How does an antibody grip a helical surface where greasy and aromatic side chains lie among polar ones, next to a pair of acidic residues? It must cover the nonpolar patches while offering partners to any polar groups it takes out of water. The target posing this problem is an Hpt domain-containing protein from Thiothrix.

Target sequence: MFTTLTEMLGKEAAQRFLTVAQTQLQQYQYDLQAGLQQQDWHTAAIIAHKLSATAHLYDSSTLPDLLALISSQNTEVLQQANFIDKLNQEFQQITSNIYLFIDDYP

Starting antibody Fv: VH: QITLKESGPTLVKPTQTLTLTCTFSGFSKWSRGKNMSWIRQPPGKALEWLALIFFANIRHNNPSLKSRLTVTKDTSKNQVVLTMTNMDPVDTATYYCARFRNGSRRGYWGQGTLVTVSS VL: DIQMTQSPSSLSTSVGDRVTITCRASQGIDDRLAWYQQKPGKAPKLLIYEASSLYSGVASRFSGSGSGTDFTFTISSLQPEDVATYFCQQTYTVPITFGQGTKLEIK

Modelled complex:
Amino acid sequence: MFTTLTEMLGKEAAQRFLTVAQTQLQQYQYDLQAGLQQQDWHTAAIIAHKLSATAHLYDSSTLPDLLALISSQNTEVLQQANFIDKLNQEFQQITSNIYLFIDDYP
Amino acid sequence: QITLKESGPTLVKPTQTLTLTCTFSGFSKWSRGKNMSWIRQPPGKALEWLALIFFANIRHNNPSLKSRLTVTKDTSKNQVVLTMTNMDPVDTATYYCARFRNGSRRGYWGQGTLVTVSS
Amino acid sequence: DIQMTQSPSSLSTSVGDRVTITCRASQGIDDRLAWYQQKPGKAPKLLIYEASSLYSGVASRFSGSGSGTDFTFTISSLQPEDVATYFCQQTYTVPITFGQGTKLEIK
């Protein structure tokens, strides 16, 4: 898990990076959910585009696809009843994987 | 260090709700990906992971039992609580709380508590 | 979910013999694999973490190897006190999953 970061930085530095990054991911998740719930497609697209630049670091094959739907403003998909749930589930999975990866000391 | 102890009823009747409490000590910071799991083991059978909670309120339930399981925490009491609804005799097992680390490094288990489900 | 498949399910051998148990993950889990020993009525005891690292206080006859999907646990010379069930665990991702166990007996 997190092979790209570990190869770039080493395990300990990857853990420090992810410790900071998980807080930023929580803020992204909150801001995306708020934008989507309010149907503020433009704001959600800006946030999704910004996160997309680093999404490959989180070992998720799903997050980039979800972000692309938001950034392209594919409103037919974004308005589906389960879209926000899918997005939140993926953020939750990524955050859990980060927690498992960084939980290395008392 | 970290200590874990399960408490709760050892006998429940079918259809009742089981509530188990894991009391823990030795945590200094919850924000570092600390987690607690509930695992069960029916007599003579394999271990089954039931649920996990992170201190940040991220929860994961075993999909086969998802609607029956609730995990909560109370950090002021150093407790994680499992609630399991609609108990059945097949749920008879030893229930453990455990903390698993990165790469299973320094995994901690409670001693376990046997819960028997019978009329 | 990541399925962990152990082989064999049971094994009977003699004191002093070399014991080998394997665990296969349904997808790559890097080195996020542990080996546990469990005796009847007791909680599992950690032996090996990160696929190959010996846990503190564990006898040197126990070892582990592998990465990715294929992992091996070895007891170099079986002792009478090693009669137990052994199982693997992955902590690569949630849900955390376990192998079904290998019951080890002495002839």

All structures and binding effects here are computed predictions, and experiments might disagree. Binder residues carry the prefix VH or VL, and residues without one belong to the target. Numbering runs sequentially along each chain.

At the start, VH Phe54, VH Ala56 and VH Ile58 gather around the target's Tyr99, while VH Arg99 and VH Arg101 form salt bridges with Asp103. Each candidate is compared with the parent sequence, meaning the best design so far.

## Candidate 1

What happens when VH Lys34→Arg, VH Arg59→Pro and VL Asp30→Pro arrive together? The candidate comes out far behind in the prediction and is dropped. In the parent, VL Asp30 hydrogen-bonds to the Met1 backbone, while the two VH residues only graze the target. The candidate has no reliable pose. Proline restricts the backbone and might distort either loop, but no single edit can be blamed.

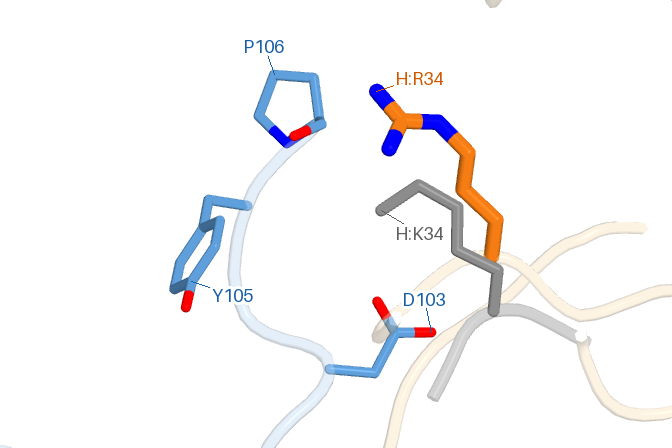
VH Lys34→Arg, overlaid on the parent's pose, with the old side chain gray, the new one orange, and target Asp103, Tyr105 and Pro106 blue. In every panel, a dashed line is a polar contact in that particular model; the text follows the consensus of the predictions, so the two can differ.

## Candidate 2

Does the small addition in VH Gly103→Ser matter? It is expected to help, and joins the parent sequence. Glycine had no lasting contact, whereas serine hydrogen-bonds to Asp104 through both backbone and side chain. Supplying donors to that carboxylate apparently outweighs the loss of contact between VH Phe54 and Leu100.

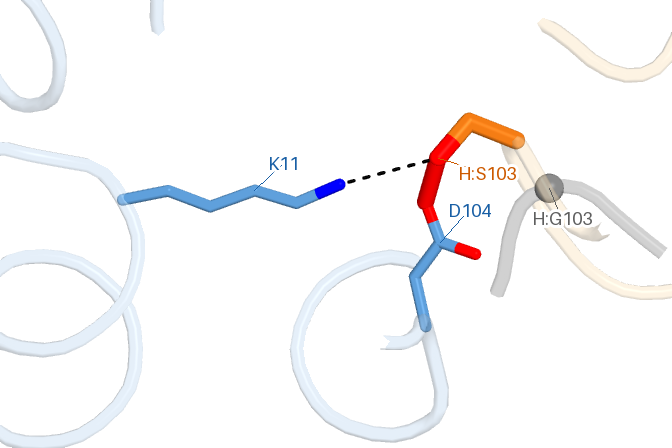
VH Gly103→Ser with target Lys11 and Asp104.

## Candidate 3

What about an amide there, with VH Ser103→Asn? The prediction is about level, so serine stays. Asparagine keeps the backbone hydrogen bond to Asp104 and replaces the side-chain bond with packing. The shared backbone bond may therefore matter more than the hydroxyl.

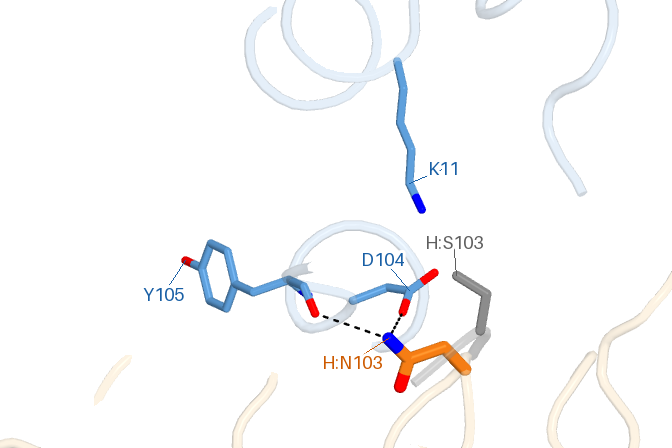
VH Ser103→Asn with target Lys11, Asp104 and Tyr105.

## Candidate 4

How do two branched replacements, VH His60→Thr and VH Asn102→Val, fare? They are expected to hurt badly, and neither is kept. In the parent, the histidine hydrogen-bonds to Ser96 and the asparagine rests against Leu100 and Asp104. Threonine may be too short and valine too nonpolar, though no dependable pose is available to check either idea.

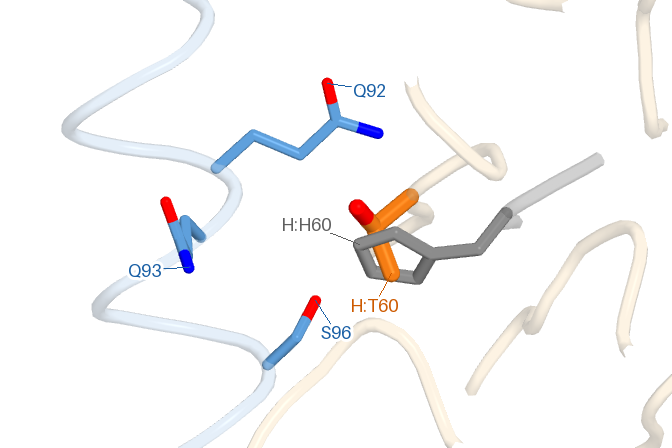
VH His60→Thr with target Gln92, Gln93 and Ser96.

## Candidate 5

Where do VH Arg59→Asn, VH Ser103→Ala and VH Ser104→Asp leave the design? It comes out behind in the prediction, and the parent stands. VH position 59 keeps its backbone bond to Gln92, and VH position 104 still lacks a stable contact. Alanine loses both bonds to Asp104, and VH Asn102 loses its packing. These losses plausibly contribute, as might adding a carboxylate near an acidic patch.

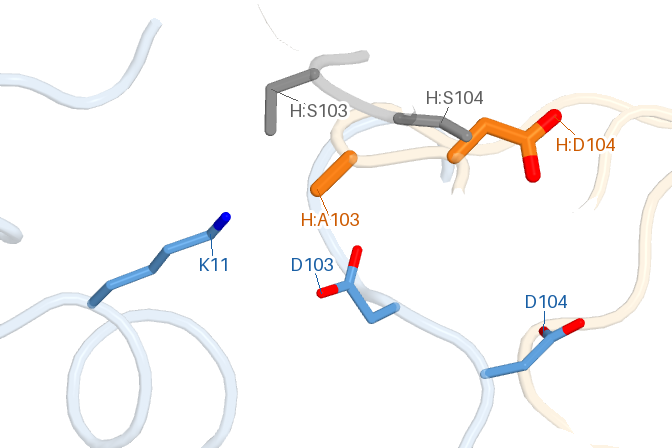
VH Ser103→Ala and VH Ser104→Asp with target Lys11, Asp103 and Asp104.

## Candidate 6

What follows from VH Arg32→Ser, VH Arg59→Thr and VH His60→Asp? The trio falls far behind in the prediction and is discarded. The original residues contact Tyr99, Gln92 and Ser96, respectively. Their shorter replacements may fail to reach this helix, but the new pose is too uncertain to tell.

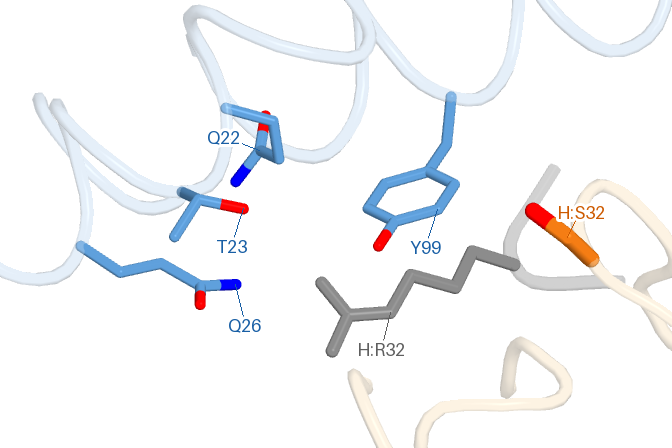
VH Arg32→Ser with target Gln22, Thr23, Gln26 and Tyr99.

## Candidate 7

Suppose one ring is added and another removed, in VH Arg32→Trp, VH Phe54→Ser and VL Asp30→Ser? This is expected to hurt greatly, so the parent remains. Both original VH residues lie against Tyr99, and the aspartate bonds to the Met1 backbone. No trustworthy pose emerges. Uncovering Tyr99 is one possible cause, inseparable here from the other changes.

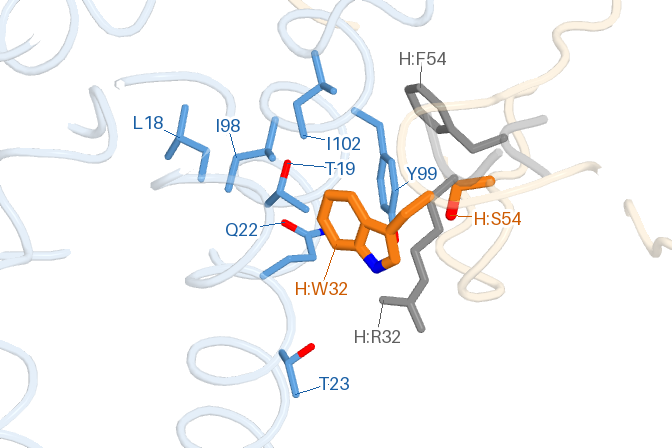
VH Arg32→Trp and VH Phe54→Ser with target residues including Gln22, Tyr99 and Ile102.

## Candidate 8

What does exchanging charge for hydrocarbon do in VH Arg99→Val? The edit comes out behind in the prediction, and arginine stays. The salt bridge to Asp103 disappears, and valine makes no lasting contact in its place. VH Asn102 also slips off Asp104. Because this edit stands alone, it suggests that the charge pair is useful.

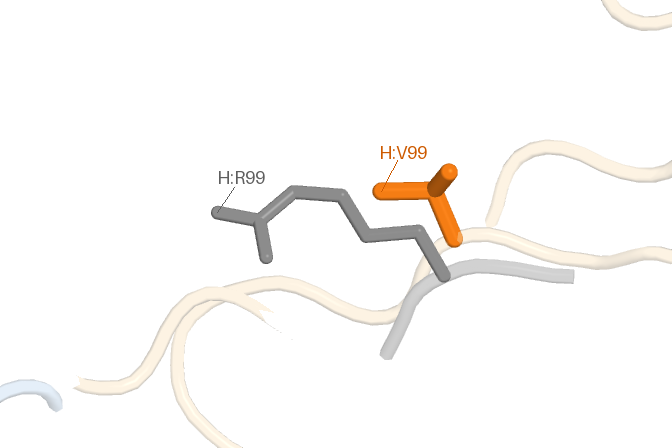
VH Arg99→Val, with the parent overlaid on the new pose and no target residue near enough to draw.

## Candidate 9

How does the design respond to VL Arg32→Tyr and VL Thr93→Gln? It comes out ahead in the prediction, and both edits are carried forward. The arginine sat near the similarly charged Lys11, whereas tyrosine settles against Met1. Glutamine gives up threonine's hydrogen bonds to Gln93 and Asn97 for glancing contacts. Relief of repulsion could explain the gain, although neither edit is tested alone.

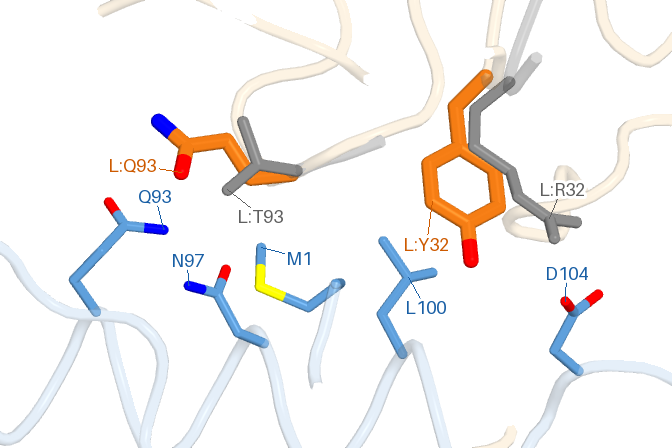
VL Thr93→Gln and VL Arg32→Tyr with target Met1, Gln93, Asn97, Leu100 and Asp104.

## Candidate 10

What comes of adding hydrophobic surface through VH Lys34→Leu and VH Phe54→Trp? The prediction puts the pair far behind, and it is set aside. The lysine only brushed Asp103, while the phenylalanine fitted against Ser96 and Tyr99. Tryptophan may crowd that space, but without a reliable pose this remains a guess.

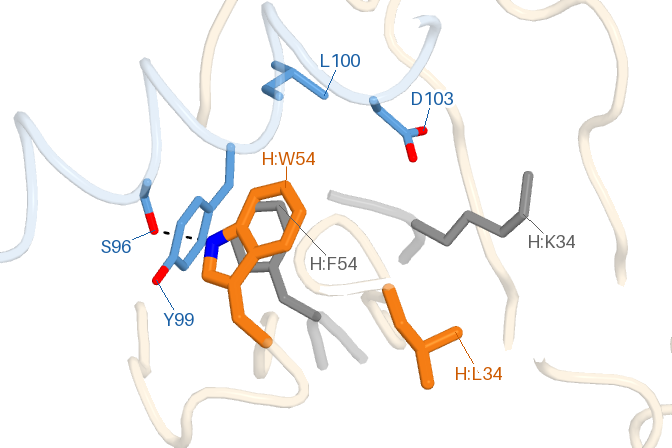
VH Phe54→Trp and VH Lys34→Leu with target Ser96, Tyr99, Leu100 and Asp103.

## Candidate 11

Which way do VH Lys34→Gly, VH Arg101→Tyr and VL Asp30→Glu move the design? Together they are expected to help, and all enter the parent sequence. Tyrosine trades arginine's salt bridge and hydrogen bond with Asp103 for packing against Asp103 and Tyr105. Glycine still only skims Asp103, and glutamate preserves the bond to the Met1 backbone.

Nearby, VH Ser31 gains a hydrogen bond to Asp103 and VH Arg106 meets Tyr105. With VH Arg99 still supplying a countercharge, covering Tyr105 may be worth more than another salt bridge, though the credit belongs to the whole set.

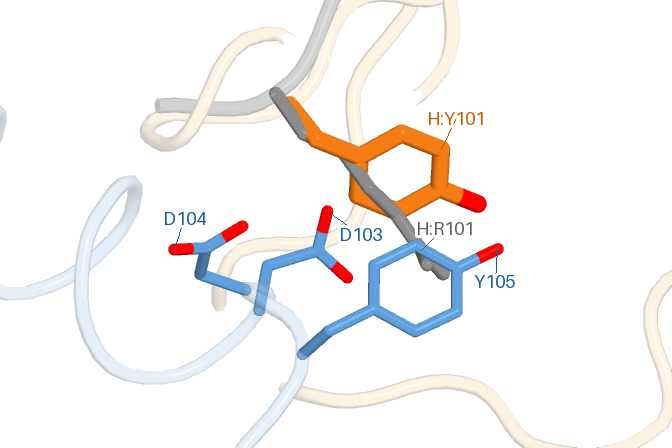
VH Arg101→Tyr with target Asp103, Asp104 and Tyr105.

## Candidate 12

Does removing a side chain with VH Phe55→Gly make a difference? It is expected to hurt severely, so phenylalanine is retained. Neither residue steadily touches the target, so direct contacts cannot explain this. Around it, VH Arg32 and VH Ala56 leave Tyr99 and VH Ser31 loses Asp103, while other contacts form. The ring may brace the neighboring loops, or glycine may make its own loop too flexible.

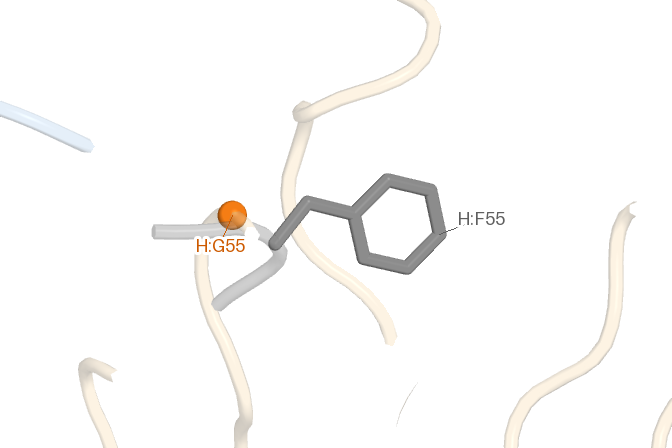
VH Phe55→Gly, with no target residue near enough to draw.

## Candidate 13

How do the larger side chains of VH Ile58→Tyr and VH Asn102→Met fare? They come out behind in the prediction and are not adopted. Tyrosine keeps isoleucine's partners, adding Ser96 and a bond to the Gln92 backbone. Methionine extends asparagine's contacts to Met1 and Phe101. However, VH Ser31 and VH Tyr101 lose their hold on Asp103, and VH Arg32 leaves Tyr99. The local gains seem to displace more useful contacts.

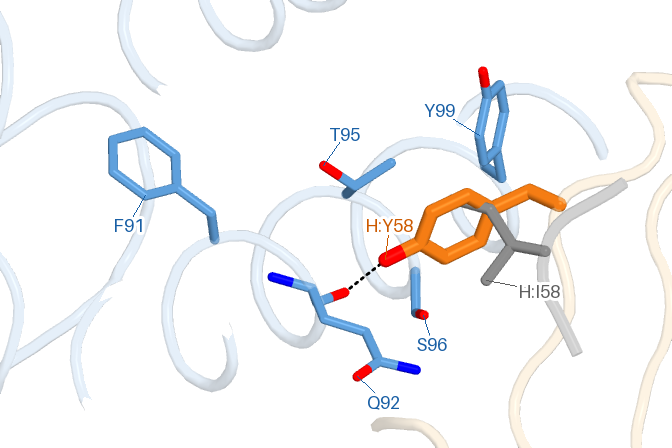
VH Ile58→Tyr with target Phe91, Gln92, Thr95, Ser96 and Tyr99.

## Candidate 14

What does a polar group bring in VH Ala56→Asn? The edit is expected to hurt, and alanine stays. Asparagine still lies against Tyr99 and adds a hydrogen bond to it. Yet VH Arg32 loses Tyr99, and VH Ile58 loses Gln92 and Thr95. Alanine's small size probably lets its neighbors settle onto the helix.

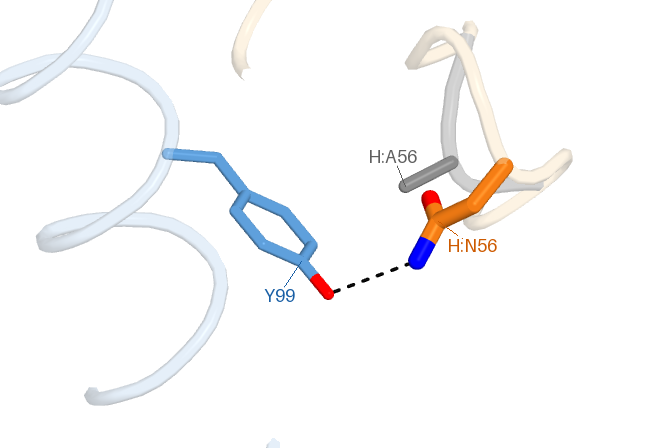
VH Ala56→Asn with target Tyr99.

## Candidate 15

What if positive charge is added through VH Ser31→Lys and VH Tyr101→Lys, alongside VL Tyr92→Ser? The candidate lands far behind in the prediction and is dropped. Neither lysine forms a salt bridge. The VH Ser31 bond to Asp103 vanishes, as does packing against Tyr105, while VL position 92 swaps packing against Met1 for a bond to its backbone. Complementary charge appears to need suitable geometry too.

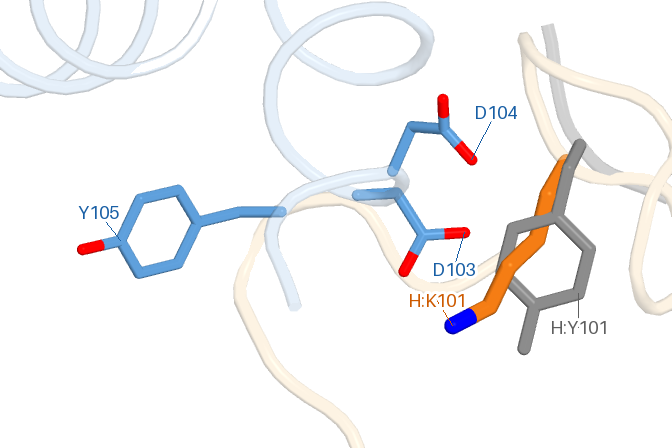
VH Tyr101→Lys with target Asp103, Asp104 and Tyr105.

## The resulting design

Candidate 11 is the best overall, far ahead of the start in the prediction. It carries VH Lys34→Gly, VH Arg101→Tyr, VH Gly103→Ser, VL Asp30→Glu, VL Arg32→Tyr and VL Thr93→Gln.

Final sequence: VH: QITLKESGPTLVKPTQTLTLTCTFSGFSKWSRGGNMSWIRQPPGKALEWLALIFFANIRHNNPSLKSRLTVTKDTSKNQVVLTMTNMDPVDTATYYCARFYNSSRRGYWGQGTLVTVSS VL: DIQMTQSPSSLSTSVGDRVTITCRASQGIEDYLAWYQQKPGKAPKLLIYEASSLYSGVASRFSGSGSGTDFTFTISSLQPEDVATYFCQQTYQVPITFGQGTKLEIK

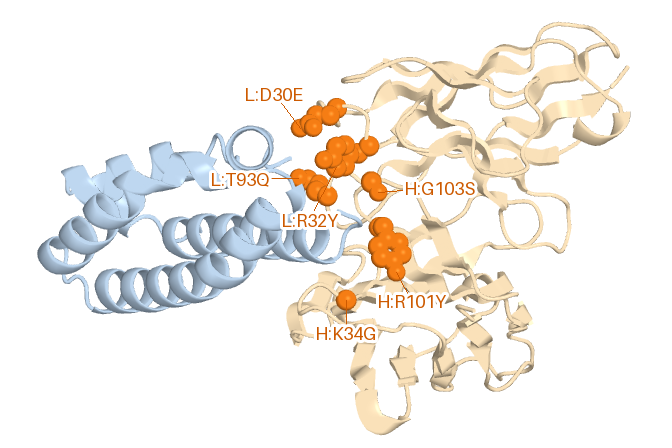
The final complex, with the target pale blue, the binder pale orange, and side chains that differ from the start as orange spheres.

At the target's acidic end, the predictions favor well-placed partners: VH Arg99 and VH Ser31 for Asp103, serine or asparagine at VH position 103 for Asp104, and an aromatic VH Tyr101 against Tyr105. Along the helix, they favor keeping VH Arg32, VH Phe54, a small VH Ala56 and VH Ile58 around Tyr99, with VH His60 bonding to Ser96 and VH Phe55 as likely support. Near Met1, they favor VL Glu30, VL Tyr32 and VL Tyr92. Several of these preferences rest on grouped edits.

The predictions argue against placing positive charge near Lys11, stripping or enlarging the aromatic residues around the helix, and adding bulk, charge or hydrogen bonds at the expense of existing contacts with Tyr99 and Asp103.